Side-chain replacements in a minibinder for a polymerase beta nucleotidyltransferase domain

The target is a bacterial polymerase beta nucleotidyltransferase domain-containing protein.

Target sequence: MTEESILSKRRKELKKKKHALALERTNKAVALLYSLGAQAVYIFGSLLHPEVFDEMSDVDIYVEGLIPEKRSGLFTRLEDIFGDIPFDIFFEDDAIRQDIMEKIKKEGTLWKP

Starting binder sequence: SIEGLSAEEIEEKMAEIMERNKDRFAVKKRDLKKAVRDGNNLEAIAKVKEKMRQHVPNSEGELADLIFDRMLEEARAEVAEEEAQ

Modelled complex:
Amino acid sequence: MTEESILSKRRKELKKKKHALALERTNKAVALLYSLGAQAVYIFGSLLHPEVFDEMSDVDIYVEGLIPEKRSGLFTRLEDIFGDIPFDIFFEDDAIRQDIMEKIKKEGTLWKP
Amino acid sequence: SIEGLSAEEIEEKMAEIMERNKDRFAVKKRDLKKAVRDGNNLEAIAKVKEKMRQHVPNSEGELADLIFDRMLEEARAEVAEEEAQ
């Protein structure tokens, strides 16, 4: 096993750990969203694809049924949960770019607490 | 498209986008400041720009770019001030 091969293996292990941490934090974020009254929470994007999830990746979340009045302080709480892992959240009532809505419809995965 | 809009019309449309996205854009500004602190990480900066565009319809993409430009200018000034203290 070459020096380059050893370094490549270490990079893959670090990416796997980053993905596992992102999953753990996503589970906490999703539980929070349901506790605030969300009817359905979907994950899409790179979190669903461990092989491409890396240190630059974010967690993409789509939320149905969470009324605006229940969103007070939500982003601060999400920041605390995710820490240095970037996240994006889209609500059902947002004016979302059409290709993103198509991606959500195509690969959005229902996430349970 | 912003083609044919006055500066005042552009500011009004930007303000509307900023208001309906204010919490989300505050998080994006935090991310942007981190990218600036991390040695002007251009890949991370470009990613924030694209992520902001995702939260508006295509017709507002140029307005989102203008909001991003303003936000990046602010982020750089704030980081510079913080590092000077």

Every structure here is computed, and every statement about binding is inferred from those structures rather than measured.

1. Would you keep or drop the replacement of glutamate 43 to glutamine, in the binder's second helix? Result: Either way; predicted binding doesn't shift. Both side chains rest against the target's Met56, so the negative charge appears unnecessary for this contact. The starting design remains the reference.

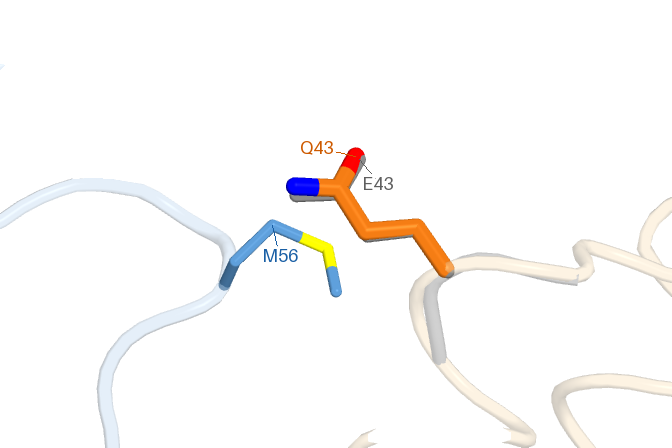
Binder glutamate 43 to glutamine beside target Met56, with the old side chain gray, the new one orange and target residues blue. Only one of the repeated predictions is pictured each time, with dashes for its possible hydrogen bonds; the discussion ignores those that don't recur across predictions.

2. True or false: changing arginine 20 to tyrosine, in the binder's first helix, alters predicted binding very little. Result: False; it improves. Arg20 only grazes the target's Ala95, whereas Tyr20 hydrogen-bonds to target Asp94. A rigid ring holding a hydroxyl toward this acidic loop plausibly explains the gain, although other contacts also shift: binder Arg30 reaches the backbone of target Gly83, and binder Glu50 loses its salt bridge with target Arg97. This design becomes the reference.

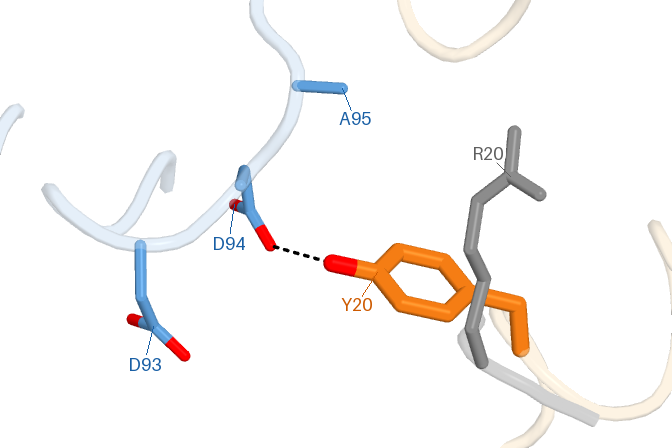
Binder arginine 20 to tyrosine, with target Asp93, Asp94 and Ala95.

3. How does changing alanine 44 to leucine, in the binder's second helix, affect predicted affinity? Result: The design matches the reference closely. Alanine already touches the target's Met56, and leucine does the same, with no evident benefit from the extra hydrophobic bulk. Ala44 stays.

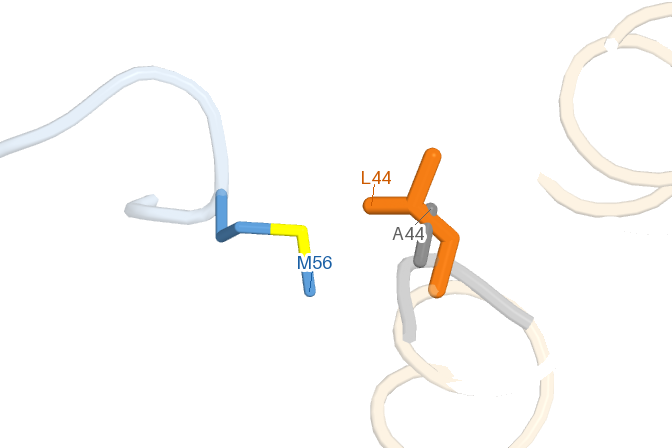
Binder alanine 44 to leucine, next to target Met56.

4. If arginine 24 to aspartate in the binder's first helix, with arginine 53 to glutamine and histidine 55 to glutamate in its second, were the only differences from the reference, would predicted binding remain the same? Result: No, it would fall sharply, so the replacements are dropped. In the reference, Arg24 lies against target Phe75, hydrogen-bonds to the Ile89 backbone and pairs with Asp94. Binder Arg53 bonds through its backbone to target Arg97, while His55 bonds to target Asp88 and touches Phe90. The new design has no reliable placement on the target. Putting acids opposite the target's Asp94 and Asp88 may cause repulsion, but no replacement can be singled out.

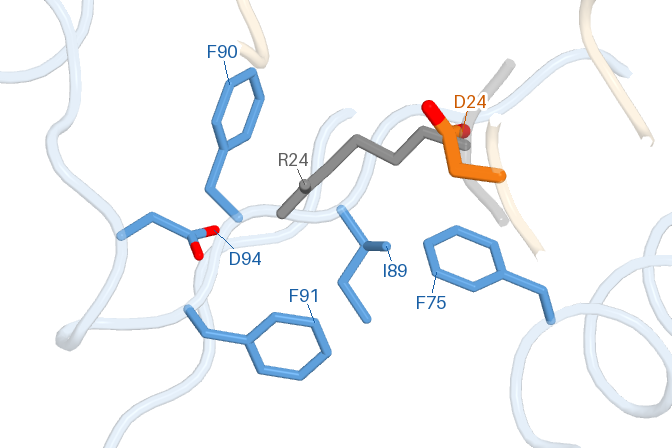
Binder arginine 24 to aspartate, with target Phe75, Ile89, Phe90, Phe91 and Asp94.

5. Tag the predicted effect of aspartate 23 to tyrosine, in the binder's first helix, as better, worse or tie. Result: Worse, by a wide margin. Tyrosine sits against the target's Phe75 just as aspartate does, and binder Ala44 loses touch with target Met56. These contacts hardly explain so large a drop; the ring's bulk or the missing charge may be responsible. Asp23 stays.

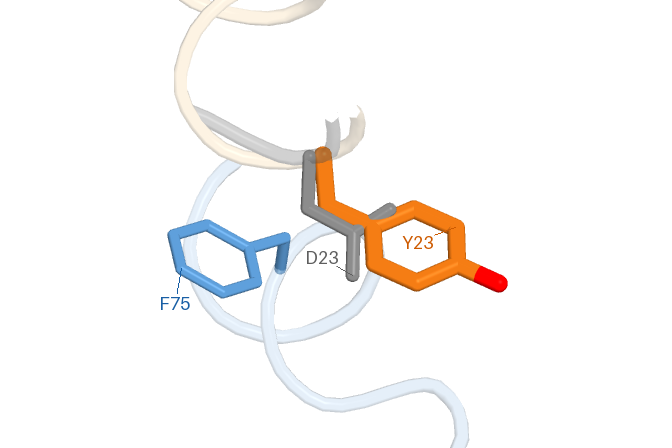
Binder aspartate 23 to tyrosine, beside target Phe75.

6. Would you keep or drop a design combining aspartate 23 to asparagine and lysine 28 to leucine, in the binder's first helix, with asparagine 58 to glutamate in the loop after its second? Result: Drop it; predicted binding suffers badly. Asn23 still touches target Phe75, but Leu28 can supply neither lysine's salt bridge with target Asp88 nor its hydrogen bond to the Phe87 backbone. Glu58 only brushes target Arg97, to which asparagine hydrogen-bonds. Losing the lysine is a plausible cause, though any of the replacements could contribute.

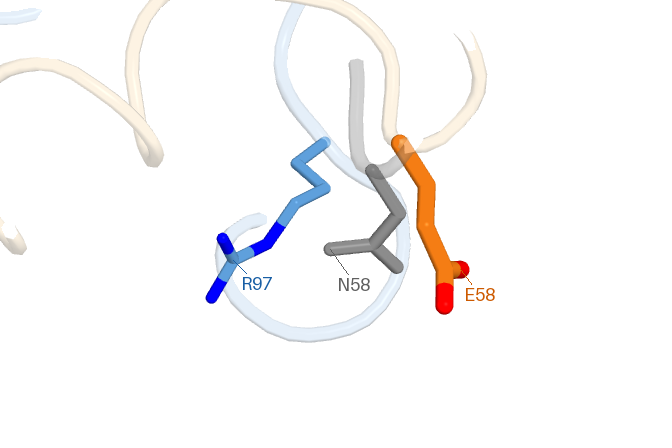
Binder asparagine 58 to glutamate, near target Arg97.

7. True or false: arginine 24 to lysine in the binder's first helix, with glutamate 43 to aspartate and arginine 53 to aspartate in its second, changes predicted binding very little. Result: True. Lys24 preserves the contact with target Phe75 and the salt bridge with Asp94, exchanging the Ile89 backbone bond for contact with Phe91. Binder Asp43 still meets target Met56. Position 53 bonds to target Arg97 through its backbone, which may be why reversing its charge is tolerated. The reference is unchanged.

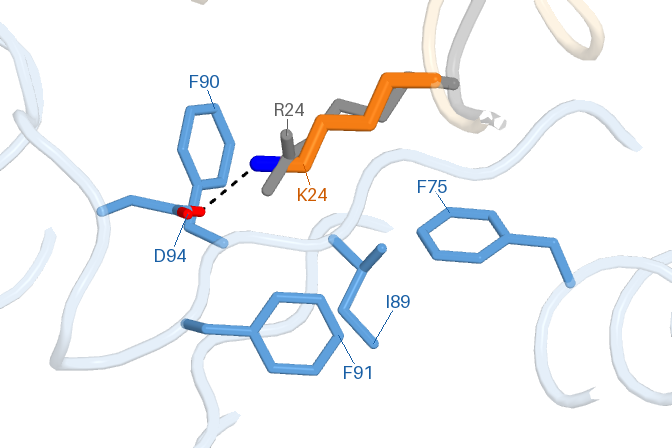
Binder arginine 24 to lysine, with target Phe75, Ile89, Phe90, Phe91 and Asp94.

8. How does predicted affinity compare with the reference after aspartate 23 to threonine and arginine 30 to methionine, in the binder's first helix, and lysine 47 to asparagine, in its second? Result: It falls far short, and the design is dropped. In the reference, Asp23 touches target Phe75, Arg30 pairs with target Glu79 and bonds to the Gly83 backbone, and Lys47 skims target Met56. No dependable binding arrangement emerges afterward. Methionine cannot form arginine's polar contacts, but position 23 has also proved sensitive, so the cause is unresolved.

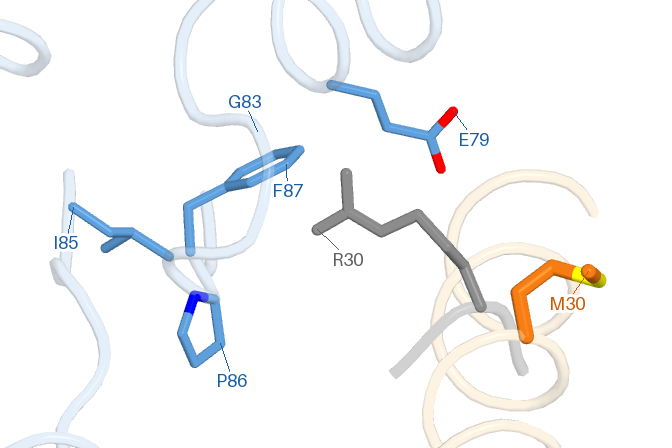
Binder arginine 30 to methionine, with target Glu79, Gly83, Ile85, Pro86 and Phe87.

9. If valine 27 to isoleucine and aspartate 31 to arginine, in the binder's first helix, and proline 57 to threonine, in the loop after its second, were the only differences, would predicted binding remain the same? Result: Yes, roughly. Ile27 fits against target Phe75, Glu79 and Phe87 as valine does. Arg31 makes fuller contact with target Pro86, while Thr57, like proline, touches the target only lightly. Binder Lys28 and Arg30 lose their hydrogen bonds to the target backbone, perhaps offsetting any gain. Nothing is carried forward.

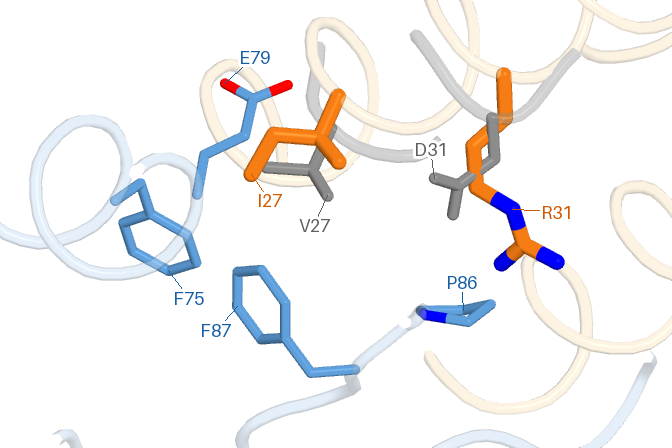
Binder valine 27 to isoleucine and aspartate 31 to arginine, with target Phe75, Glu79, Pro86 and Phe87.

10. Tag the predicted effect of valine 27 to isoleucine and lysine 28 to isoleucine, in the binder's first helix, plus arginine 53 to phenylalanine, in its second, as better, worse or tie. Result: Much worse, so the reference stands. Ile27 retains target Phe75 and Phe87 but not Glu79, and Phe53 keeps the backbone bond to target Arg97. Ile28 gives up lysine's hold on target Phe87 and Asp88, while binder Tyr20 and Arg30 lose their links to target Asp94 and Glu79, respectively. Since design 9 tolerates Ile27, suspicion again falls on removing Lys28, although Phe53 is not cleared.

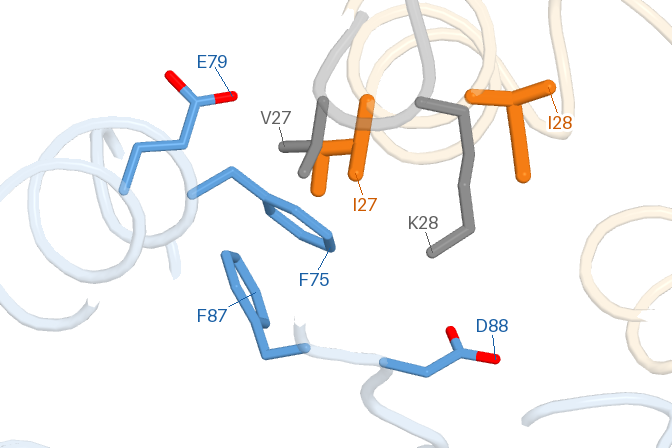
Binder valine 27 and lysine 28 to isoleucine, with target Phe75, Glu79, Phe87 and Asp88.

11. Would you keep or drop lysine 51 to alanine, in the binder's second helix? Result: Either way; predicted binding holds steady. Lysine forms salt bridges with the target's Asp58 and Asp60, whereas alanine merely grazes target Asp88. Such bridges may add little because charged groups must give up water to form them. The reference retains Lys51.

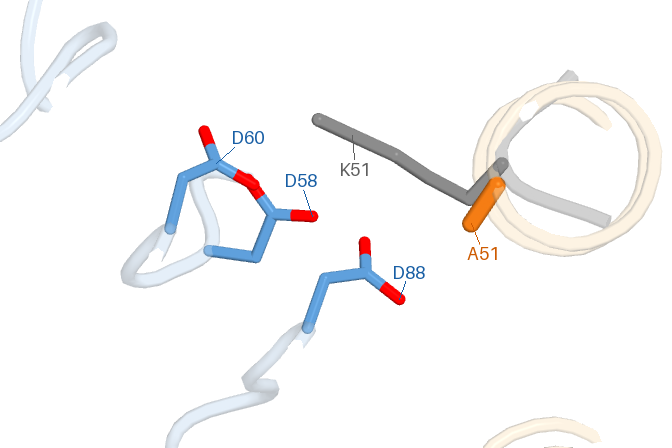
Binder lysine 51 to alanine, with target Asp58, Asp60 and Asp88.

12. True or false: aspartate 23 to glutamate and arginine 24 to lysine, in the binder's first helix, with glutamate 73 to alanine in its third, change predicted binding very little. Result: False; it deteriorates, and the design is dropped. Glu23 keeps the contact with target Phe75, and Lys24 makes the same contacts as in design 7. Position 73 has no lasting target contact in either form. Binder Arg53 and Asn58 lose hydrogen bonds to target Arg97, while binder Glu50 gains a salt bridge with it. The contacts offer no clear explanation.

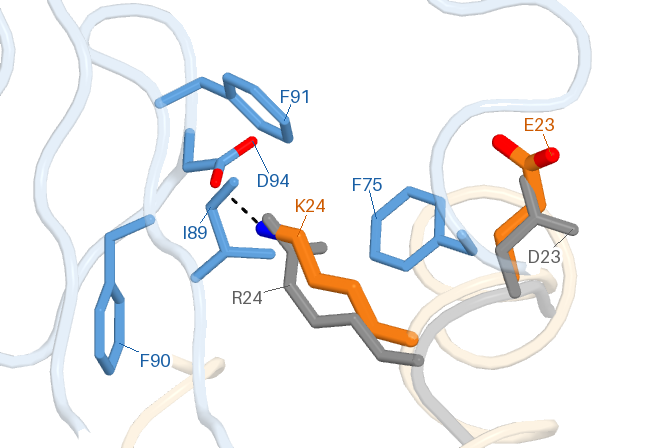
Binder arginine 24 to lysine and aspartate 23 to glutamate, with target Phe75, Ile89, Phe90, Phe91 and Asp94.

13. How does aspartate 69 to glutamate, in the binder's third helix, affect predicted affinity? Result: The design is level with the reference. Neither side chain engages the target steadily, and the charge is preserved, which fits a neutral outcome. Asp69 stays.

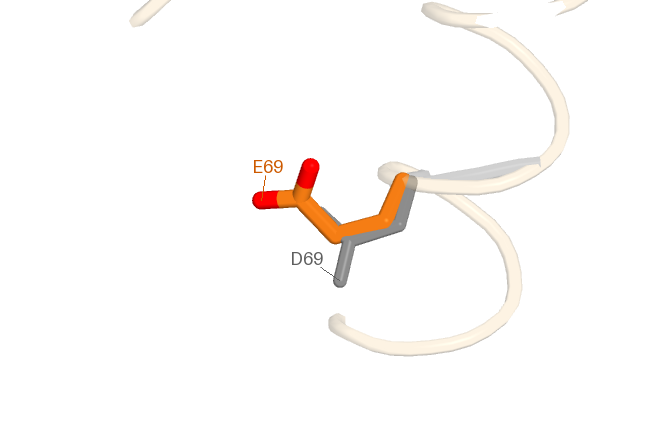
Binder aspartate 69 to glutamate, with no target residue near enough to draw.

14. If aspartate 23 to glutamate, in the binder's first helix, were the only difference from the reference, would predicted binding remain the same? Result: Yes, essentially. Both acids lie against target Phe75, so this replacement alone does not account for the decline in design 12. Designs with tyrosine, asparagine or threonine here all fare poorly, suggesting a preference for negative charge, though only tyrosine is tested alone. Asp23 is retained.

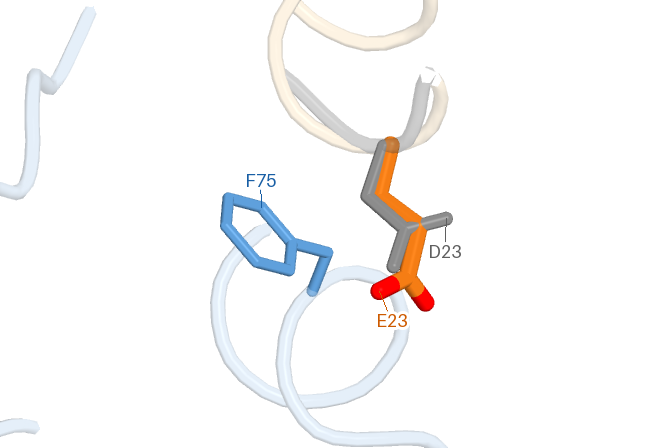
Binder aspartate 23 to glutamate, against target Phe75.

15. Tag the predicted effect of aspartate 31 to asparagine, in the binder's first helix, as better, worse or tie. Result: Tie. Both side chains just reach target Pro86, and binder Arg30 loses its bond to the target's Gly83 backbone without evident cost. Together with design 9, this suggests that charge matters little at position 31. The reference stands.

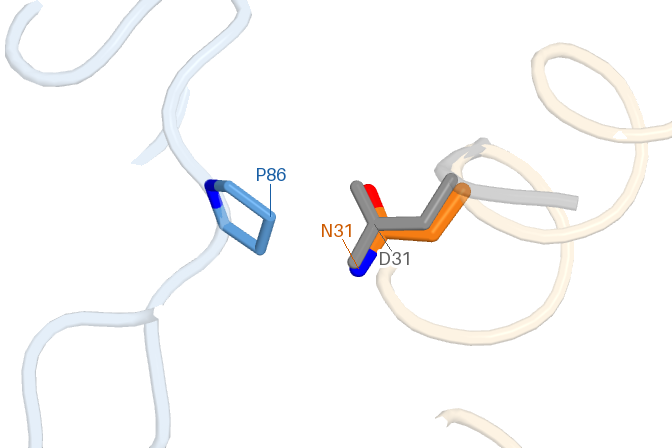
Binder aspartate 31 to asparagine, near target Pro86.

16. Would you keep or drop a design with arginine 24 to isoleucine in the binder's first helix, glutamate 43 to lysine in its second, and asparagine 58 to aspartate in the following loop? Result: Keep it; predicted binding improves. Ile24 gives up arginine's polar links to target Ile89 and Asp94 but stays against Phe75, a natural partner for a hydrophobic side chain. Lys43 makes only faint contact with target Met56. Binder Asp58 lacks asparagine's hydrogen bond to target Arg97 but still lies against it, now with a complementary charge. Binder Glu50 regains its salt bridge with that arginine, and binder Gln54 recovers its backbone bond to it and its contact with target Phe90. The gain cannot be assigned to one replacement, and all three enter the new reference.

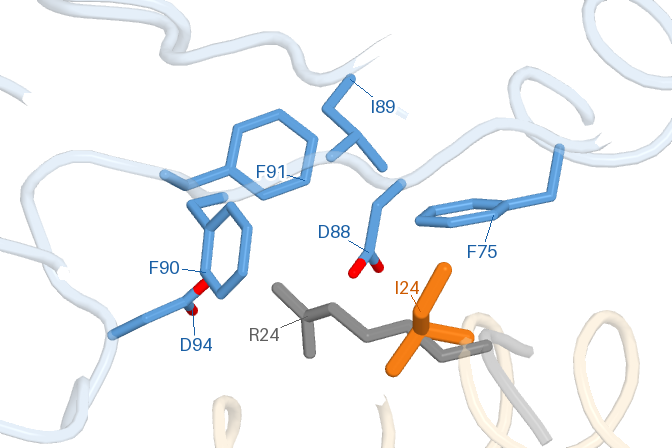
Binder arginine 24 to isoleucine, with target Phe75, Asp88, Ile89, Phe90, Phe91 and Asp94.

17. True or false: lysine 28 to tyrosine and lysine 34 to asparagine, in the binder's first helix, with histidine 55 to asparagine in its second, change predicted binding very little. Result: False; it deteriorates severely, and the design is dropped. In the reference, Lys28 and His55 both hold target Asp88 and also engage target Phe87 and Phe90, respectively, while Lys34 scarcely reaches target Asp84. The new design cannot be placed with confidence. Disturbing both partners of Asp88 at once is a likely, though unproven, reason.

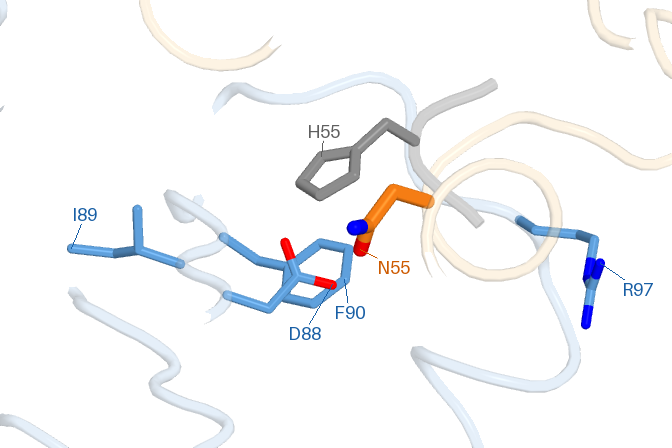
Binder histidine 55 to asparagine, overlaid on the earlier design's pose, with target Asp88, Ile89, Phe90 and Arg97.

18. How does predicted affinity compare with the reference after lysine 34 to tyrosine in the binder's first helix, lysine 47 to leucine in its second, and proline 57 to arginine in the following loop? Result: It matches closely. Tyr34 loses a marginal contact with target Asp84. Leu47 leans on target Met56 instead of hydrogen-bonding to its backbone, and Arg57 rests on target Ala95 as proline does. These positions appear permissive, and the reference is unchanged.

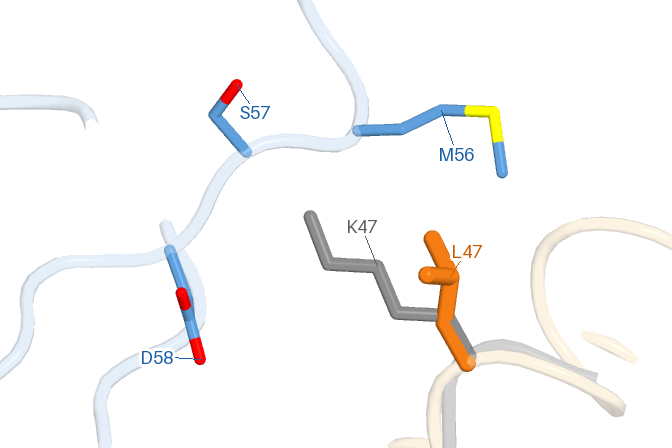
Binder lysine 47 to leucine, with target Met56, Ser57 and Asp58.

The best design overall is design 16, which carries arginine 20 to tyrosine, arginine 24 to isoleucine, glutamate 43 to lysine and asparagine 58 to aspartate. It is predicted to bind far better than the starting design, with a confidently modelled interface.

Final binder sequence: SIEGLSAEEIEEKMAEIMEYNKDIFAVKKRDLKKAVRDGNNLKAIAKVKEKMRQHVPDSEGELADLIFDRMLEEARAEVAEEEAQ

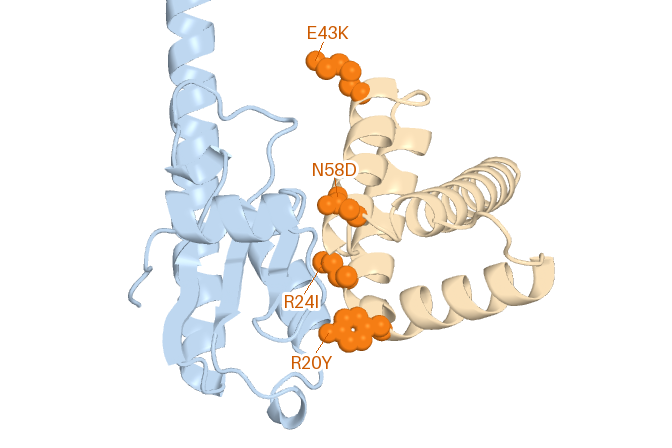
The whole final complex, with the target pale blue, the binder pale orange and side chains that differ from the start as orange spheres.

The predictions favor a binder whose first helix covers the target's Phe75 and Phe87 with compact hydrophobic side chains at positions 24 and 27, alongside an acid at 23 and an arginine at 30 facing target Glu79. Tyrosine at binder position 20, bonding to the target's Asp93 and Asp94, is the only replacement that helps on its own. Around target Asp88, the predictions favor keeping the binder's positively charged Lys28 and hydrogen-bonding His55: every design replacing either fares much worse, though always with other changes present. In the best design, target Arg97 is met by acids at binder positions 50 and 58 and by the backbone of positions 54 and 56.

Binder positions 31, 34, 43, 44, 47, 51 and 57 appear more forgiving. The predictions argue against tyrosine at 23 and, less certainly, against uncharged side chains at 23, 28 or 30 and acids at 24 or 55, where they would face the target's own aspartates.